# Mutations in a minibinder against a bacterial transcriptional regulator

The target is a transcriptional regulator from bacteria, or possibly one domain of it.

Target sequence: MLSIDETQKLWQPLATKLVIPRDEASYQYLVDWLDRLIDEVGEDEAHPLASLMDILGVLIEQYESDRVPELQD

Starting binder sequence: SMLKKLRALVIKTKLRMAIIELKRIKKKPLPPEEKKEEAEEVKEEVEELLEGGKWKEKLKSDNDEEINEAIEEIEELIKLIDKIIEEIKNQ

Structure prediction before any mutation:
Amino acid sequence: MLSIDETQKLWQPLATKLVIPRDEASYQYLVDWLDRLIDEVGEDEAHPLASLMDILGVLIEQYESDRVPELQD
Amino acid sequence: SMLKKLRALVIKTKLRMAIIELKRIKKKPLPPEEKKEEAEEVKEEVEELLEGGKWKEKLKSDNDEEINEAIEEIEELIKLIDKIIEEIKNQ
């Protein structure tokens, strides 16, 4: 198990980018990031970044569930 | 596959963003020709995303019900986009 100090060191460079989206801008950032990762990974399901892509997908789906009412009308 | 599910998610998300933008264009206090120009830009972005019909070939799966449902949803979103663009052109 990582120590708290190790966790902070590994998390810090991602902390401002891998965020729970709170507005349309942060949501669009995550979607564009996922889109670029899909282009890089292609069909390689064993790619090291595949787990990051899963996390981004979860965050995007959660925001859409909560915040896109115009598609409901 | 997981990659196909993520491809479908990105496509659906970008189509939903296009729909929101088209609804905003429709409500703008602009001359109809300016609205048509803005809607055409959105249409071009959507066409680029869909790559003619290649989006569907990249997703196609005979034995994944979740992917097949996503394909149907994408097709419904495309129909809605076309409808809103026609409404803007007919203002």
């Amino acid at each position: 198990m990582l120590s708290i100090d190790e966790t902070q060191k590994l998390w810090q460079p991602l902390a401002t980018k891998l965020v729970i989206p709170r507005d349309e801008a942060s949501y669009q950032y995550l979607v564009d990031w996922l889109d670029r990762l899909i282009d890089e990974v292609g069909e390689d399901e064993a790619h090291p970044l595949a787990s990051l892509m899963d996390i981004l997908g979860v965050l995007i789906e959660q925001y859409e569930s909560d915040r896109v009412p115009e598609l409901q009308d | 596959s997981m990659l196909k599910k993520l491809r479908a998610l990105v496509i659906k998300t970008k189509l939903r963003m296009a729909i929101i933008e088209l609804k905003r264009i429709k409500k703008k206090p602009l001359p109809p020709e300016e609205k048509k120009e803005e809607a055409e830009e959105v249409k071009e972005e959507v066409e680029e995303l869909l790559e003619g019909g290649k989006w569907k070939e990249k997703l196609k799966s005979d034995n994944d019900e979740e992917i097949n449902e996503a394909i149907e949803e994408i097709e419904e979103l495309i129909k809605l986009i076309d409808k809103i663009i026609e409404e803007i052109k007919n203002q």

All structures and outcomes here are computed predictions, with nothing measured in the laboratory.

## 1. Ser1 to Lys and Leu9 to Ser

Mutating binder Ser1 to Lys and Leu9 to Ser lowers predicted affinity relative to the starting sequence, which remains the working design. Leu9, in the binder's first helix, lies against target Gly57, Ile60 and Glu61, whereas Ser1 only grazes target Glu45. The mutant cannot be placed reliably on the target. Loss of the leucine's nonpolar bulk is a plausible cause, although the two mutations are not separated.

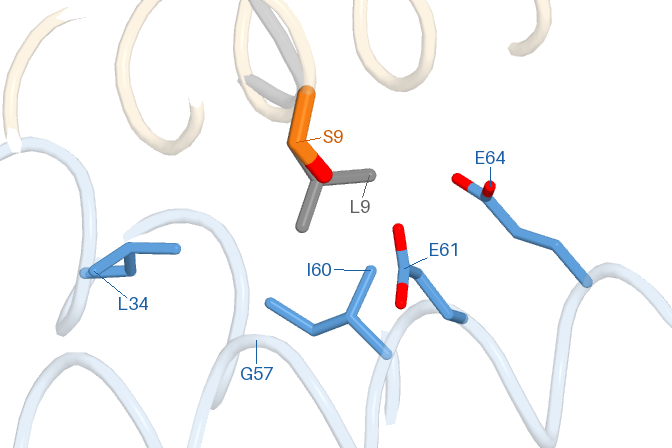
Binder Leu9 to Ser, overlaid on the earlier pose, with the old side chain gray, the new one orange and target Leu34, Gly57, Ile60, Glu61 and Glu64 blue. The close-ups each come from a single predicted structure, whose polar contacts are dashed; the description keeps to bonds found in a majority of the models.

## 2. Leu9 to Val and Lys14 to Leu

With Leu9 to Val and Lys14 to Leu, the binder is predicted to bind worse, and neither mutation is kept. Lys14 rests on target Val31 and forms a salt bridge with target Asp35. The mutant's pose is uncertain, but leucine cannot supply that charge, and the shorter valine may not reach the surface that Leu9 covers.

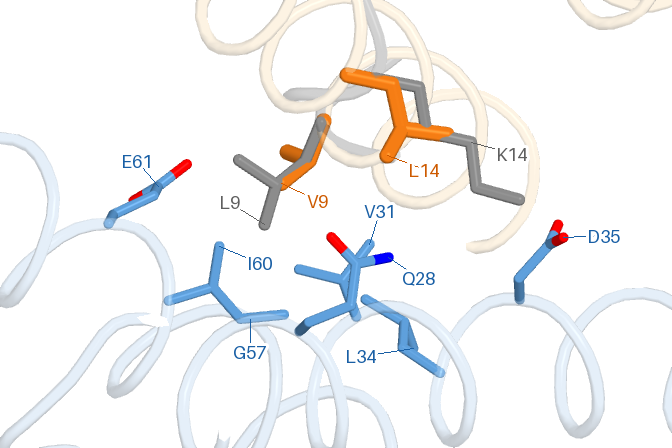
Binder Leu9 to Val and Lys14 to Leu, with target Val31, Asp35, Gly57, Ile60 and Glu61.

## 3. Met17 to Phe

Met17 to Phe is predicted to be tolerated, leaving the binder about level, so methionine stays. The ring meets the same target residues as methionine, Tyr27, Gln28 and Val31, suggesting that this patch accepts different nonpolar shapes. Elsewhere, binder Ile19 leaves target Leu71, and binder Lys23 loses its hydrogen bond to the backbone of target Glu70, at no evident net cost.

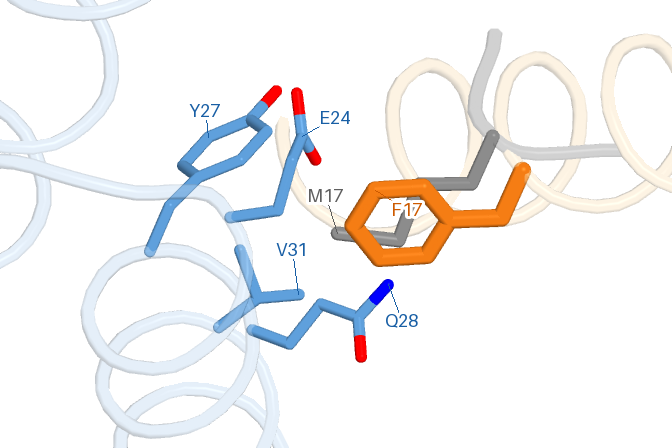
Binder Met17 to Phe beside target Glu24, Tyr27, Gln28 and Val31.

## 4. Val10 to Arg and Lys14 to Ala

The mutant carrying Val10 to Arg and Lys14 to Ala scores below the working design and is dropped. Binder Val10 sits against target Leu34, Asp35 and Ile38, a largely nonpolar site that may suit a long, charged arginine poorly. Alanine also removes the charge that pairs with target Asp35. With no dependable pose for the mutant, either explanation remains possible.

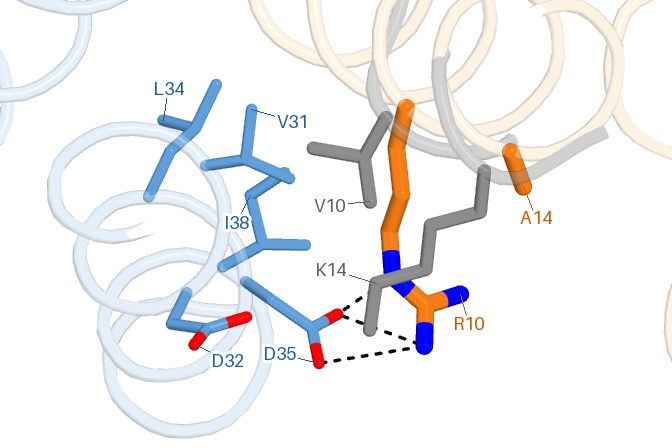
Binder Val10 to Arg and Lys14 to Ala, with target Val31, Leu34, Asp35 and Ile38.

## 5. Arg7 to Gln and Val10 to Asn

Together, Arg7 to Gln and Val10 to Asn come out behind in the prediction and are not retained. Both original binder residues touch target Ile38, while the placement of their replacements is unresolved. Asparagine is close to valine in size, so the cost may lie in burying a polar amide against nonpolar side chains. A contribution from Gln7 cannot be excluded.

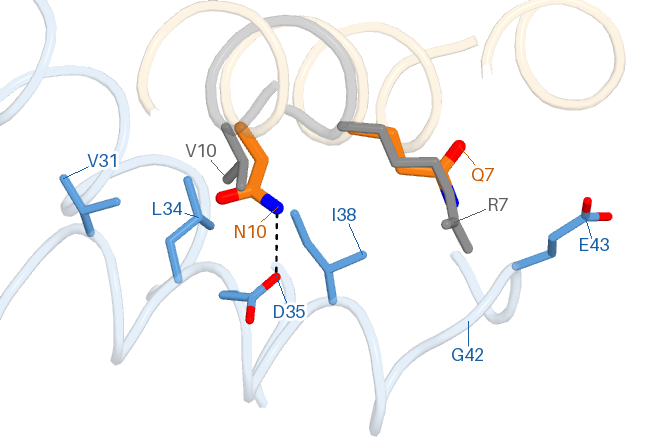
Binder Arg7 to Gln and Val10 to Asn near target Leu34, Asp35, Ile38 and Glu43.

## 6. Leu9 to Phe

Leu9 to Phe leaves predicted affinity about the same, and the working design keeps leucine. The ring preserves the contacts with target Gly57, Ile60 and Glu61 and also reaches Leu34. Other shifts run both ways: binder Leu6 gains target Ile38, for example, while binder Thr13 loses its hydrogen bond to target Glu64. Set beside the serine and valine mutants, this suggests that position 9 needs a fairly large hydrophobic residue.

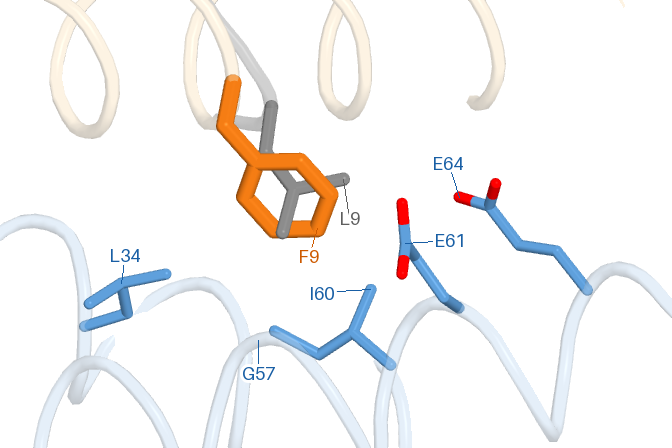
Binder Leu9 to Phe among target Leu34, Gly57, Ile60, Glu61 and Glu64.

## 7. Leu3 to Ser and Met17 to Leu

A binder with Leu3 to Ser and Met17 to Leu scores roughly level with the working design and does not replace it. Leu3 contacts target Val41, Glu43, Glu45 and Met53. Serine keeps only Glu43 of these but adds a hydrogen bond to the backbone of target Gly42, which may offset the lost packing. Binder Leu17 holds target Tyr27 and Gln28 and exchanges Val31 for Glu24.

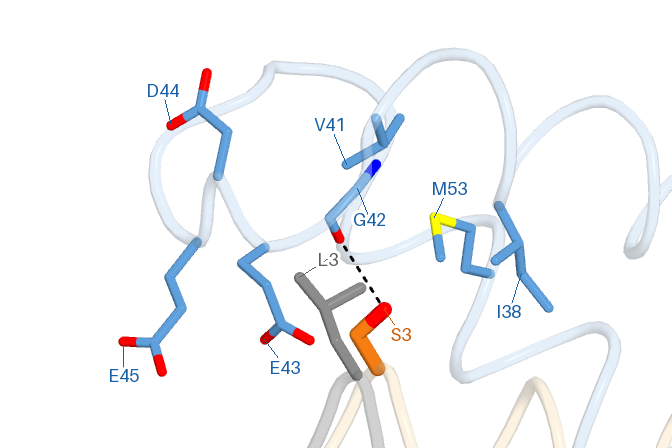
Binder Leu3 to Ser, with target Val41, Gly42, Glu43, Glu45 and Met53.

## 8. Leu9 to Glu and Lys14 to Arg

Combining Leu9 to Glu with Lys14 to Arg is predicted to be damaging, and the working design is unchanged. No trustworthy pose emerges. Glutamate would put a negative charge beside target Ile60 and the acidic Glu61, whereas arginine preserves the positive charge facing target Asp35. Chemistry therefore points to position 9 as the likelier cause.

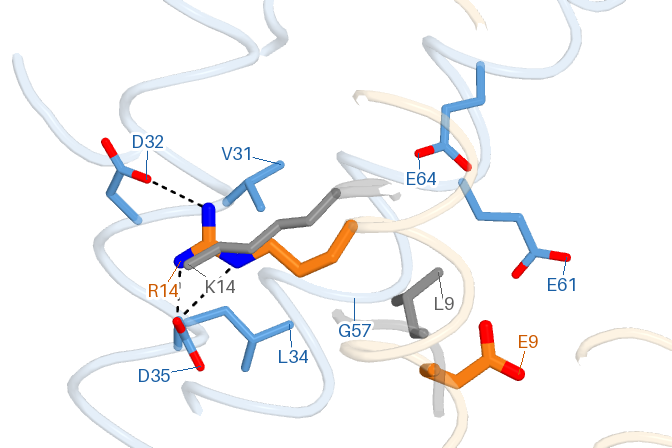
Binder Leu9 to Glu and Lys14 to Arg, with target Asp32, Asp35, Gly57, Glu61 and Glu64.

## 9. Leu3 to Met and Leu80 to Lys

The mutant with Leu3 to Met and Leu80 to Lys is predicted to bind better and becomes the working design. Binder Met3 covers the same target residues as leucine: Val41, Glu43, Glu45 and Met53. In the binder's fourth helix, Leu80 has no consistent target contact, but lysine donates a hydrogen bond to the backbone of target Leu71. The gain could reflect this bond, a closer fit of the flexible methionine, or both.

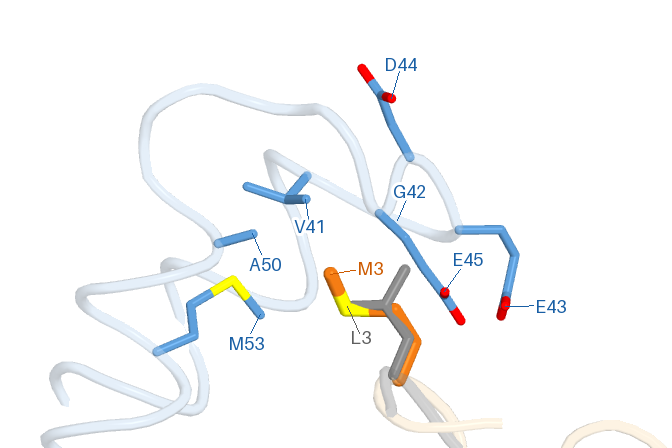
Binder Leu3 to Met beside target Val41, Glu43, Glu45 and Met53.

## 10. Lys14 to Arg and Arg16 to Lys

After Lys14 to Arg and Arg16 to Lys, predicted affinity is higher, and both mutations are carried forward. Binder Arg14 still rests on target Val31 and now forms salt bridges with Asp32 as well as Asp35. Binder Lys16 retains the bridge to target Glu64 and the contact with Leu71, and binder Ile20 picks up target Val68.

Arginine's broad guanidinium group suits neighboring carboxylates and may explain the gain, although it is not tested alone. Its presence here also supports Glu9 as the liability in mutant 8.

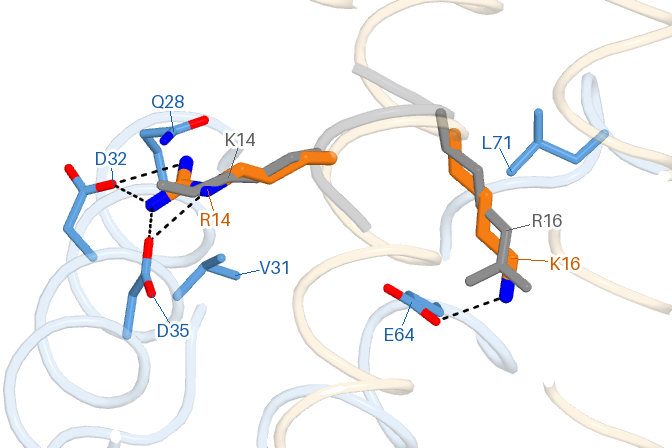
Binder Lys14 to Arg and Arg16 to Lys, with target Val31, Asp32, Asp35, Glu64 and Leu71.

## 11. Val10 to Asn and Lys23 to Asn

Val10 to Asn with Lys23 to Asn scores far below the working design and is discarded. In the working design, binder Lys23 hydrogen bonds to the backbone of target Glu70 and pairs with target Asp73. The mutant has no well-defined pose, but neutral Asn23 could not keep that salt bridge. Asn10 again accompanies a loss, consistent with a need for a nonpolar residue beside target Leu34.

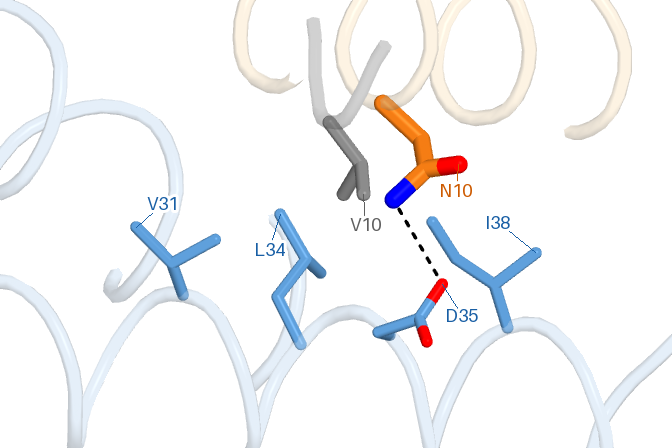
Binder Val10 to Asn near target Val31, Leu34, Asp35 and Ile38.

## 12. Leu6 to Phe

Leu6 to Phe comes out ahead in the prediction and joins the working design. Binder Leu6 touches target Ile38 and Met53, and phenylalanine extends this to Leu34 and Asp54. The larger ring probably fills the space between these helical stretches of the target more completely. Nearby contacts also shift, with binder Ser1 and Met2 gaining hydrogen bonds to target Glu43 as binder Met2 and Met3 release target Glu45.

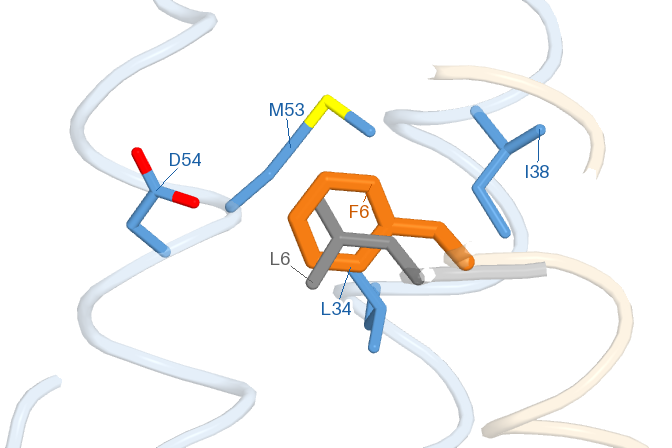
Binder Leu6 to Phe among target Leu34, Ile38, Met53 and Asp54.

## 13. Thr13 to Ser

With Thr13 to Ser, the binder scores above the working design, and the mutation is kept. Threonine lies against target Tyr27, Val31 and Ile60 and hydrogen bonds to Glu64. Serine, lacking the methyl group, retains only Val31 and the hydrogen bond, and the bonds from the binder's N-terminus to target Glu43 disappear. These contacts do not explain the improvement. An unbranched side chain may simply sit more easily in the helix.

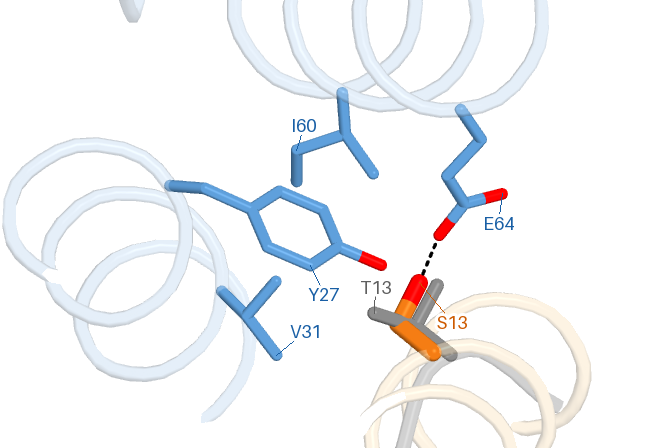
Binder Thr13 to Ser, with target Tyr27, Val31, Ile60 and Glu64.

## 14. Phe6 to Trp and Val10 to Arg

The mutant combining Phe6 to Trp and Val10 to Arg is predicted to bind far worse and is set aside. Binder Trp6 keeps target Ile38 and Met53, reaches Ala50 and hydrogen bonds to Asp54. Binder Arg10 forms salt bridges with target Asp35 and Asp39, and binder Arg7 gains one with target Glu43. Both mutated positions, however, lose target Leu34. The added polar contacts apparently cannot make up for the disturbed hydrophobic fit, though each mutation's share is unknown.

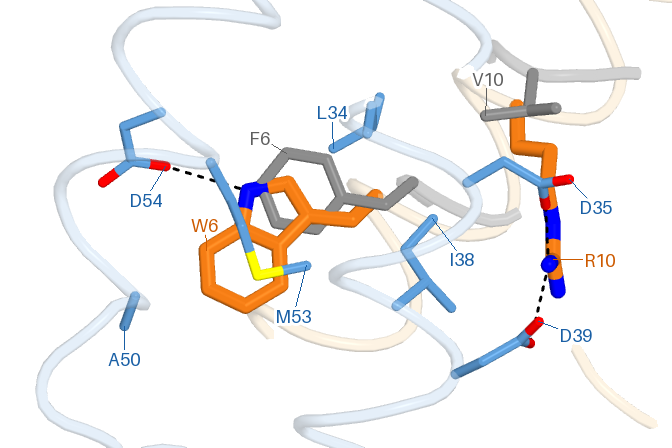
Binder Phe6 to Trp and Val10 to Arg, with target Leu34, Asp35, Ile38, Asp39, Met53 and Asp54.

## 15. Arg14 to Met and Lys83 to Ser

Arg14 to Met together with Lys83 to Ser gives much lower predicted affinity, so neither is adopted. Binder Met14 touches target Val31 and Asp35 but cannot form arginine's salt bridges to Asp32 and Asp35. Binder Ile19 and Ile20 also lose target Leu71. Position 83, in the binder's fourth helix, makes no lasting target contact with either side chain. The missing charge at position 14 is thus the likelier cause, although Ser83 could act indirectly.

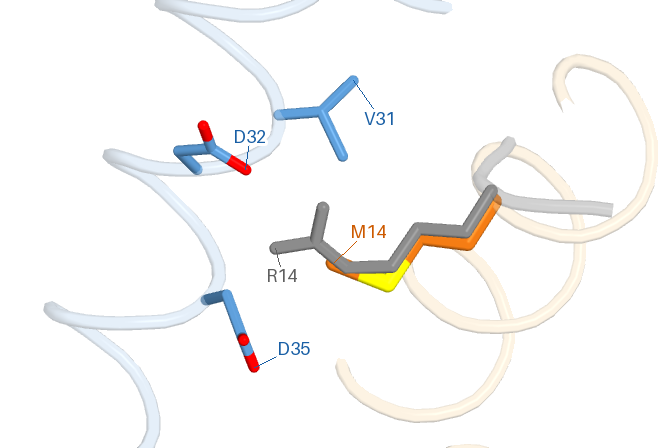
Binder Arg14 to Met beside target Val31, Asp32 and Asp35.

## 16. Arg14 to Asn and Ile19 to Tyr

Pairing Arg14 to Asn with Ile19 to Tyr puts the mutant behind in the prediction, and the working design stands. Binder Asn14 only brushes target Val31 and makes no salt bridge, while Tyr19 gives up isoleucine's contact with target Leu71. Either loss may contribute, and a contact gained between binder Leu9 and target Ile60 evidently does not compensate.

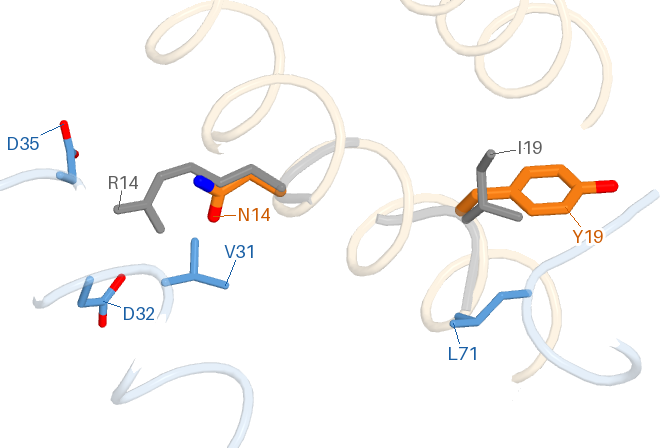
Binder Arg14 to Asn and Ile19 to Tyr, with target Val31, Asp32, Asp35 and Leu71.

## The final design and what the target favors

The best design overall is mutant 13, which is predicted to bind far better than the starting binder and has a confidently modelled interface. It carries Leu3 to Met, Leu6 to Phe, Thr13 to Ser, Lys14 to Arg, Arg16 to Lys and Leu80 to Lys.

Final binder sequence: SMMKKFRALVIKSRLKMAIIELKRIKKKPLPPEEKKEEAEEVKEEVEELLEGGKWKEKLKSDNDEEINEAIEEIEELIKKIDKIIEEIKNQ

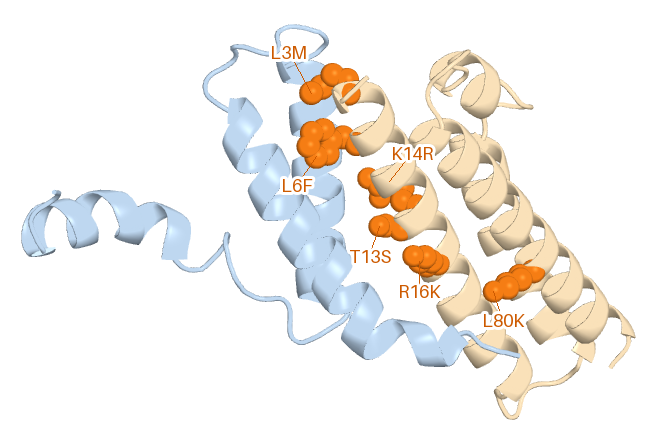
The whole final complex, with the target pale blue, the binder pale orange and side chains that differ from the start as orange spheres.

The predictions favor a binder whose first helix presents a hydrophobic face bordered by positive charge. On that face, they prefer phenylalanine at position 6, against target Leu34, Ile38 and Met53, with leucine or phenylalanine at position 9 and a compact, nonpolar valine at position 10. Position 13 does better with serine than threonine, keeping a hydroxyl for target Glu64. Along the border, they favor arginine at position 14 for target Asp32 and Asp35, and a basic residue at position 16 for target Glu64. Binder positions 3 and 17 appear more permissive, while binder Ile19, Ile20 and Lys23 engage target Leu71.

The predictions argue against polar or charged residues at position 10, small or acidic ones at position 9 and uncharged ones at position 14, although each of these patterns rests on paired mutations. Extra salt bridges are not favored when they come with lost packing on target Leu34.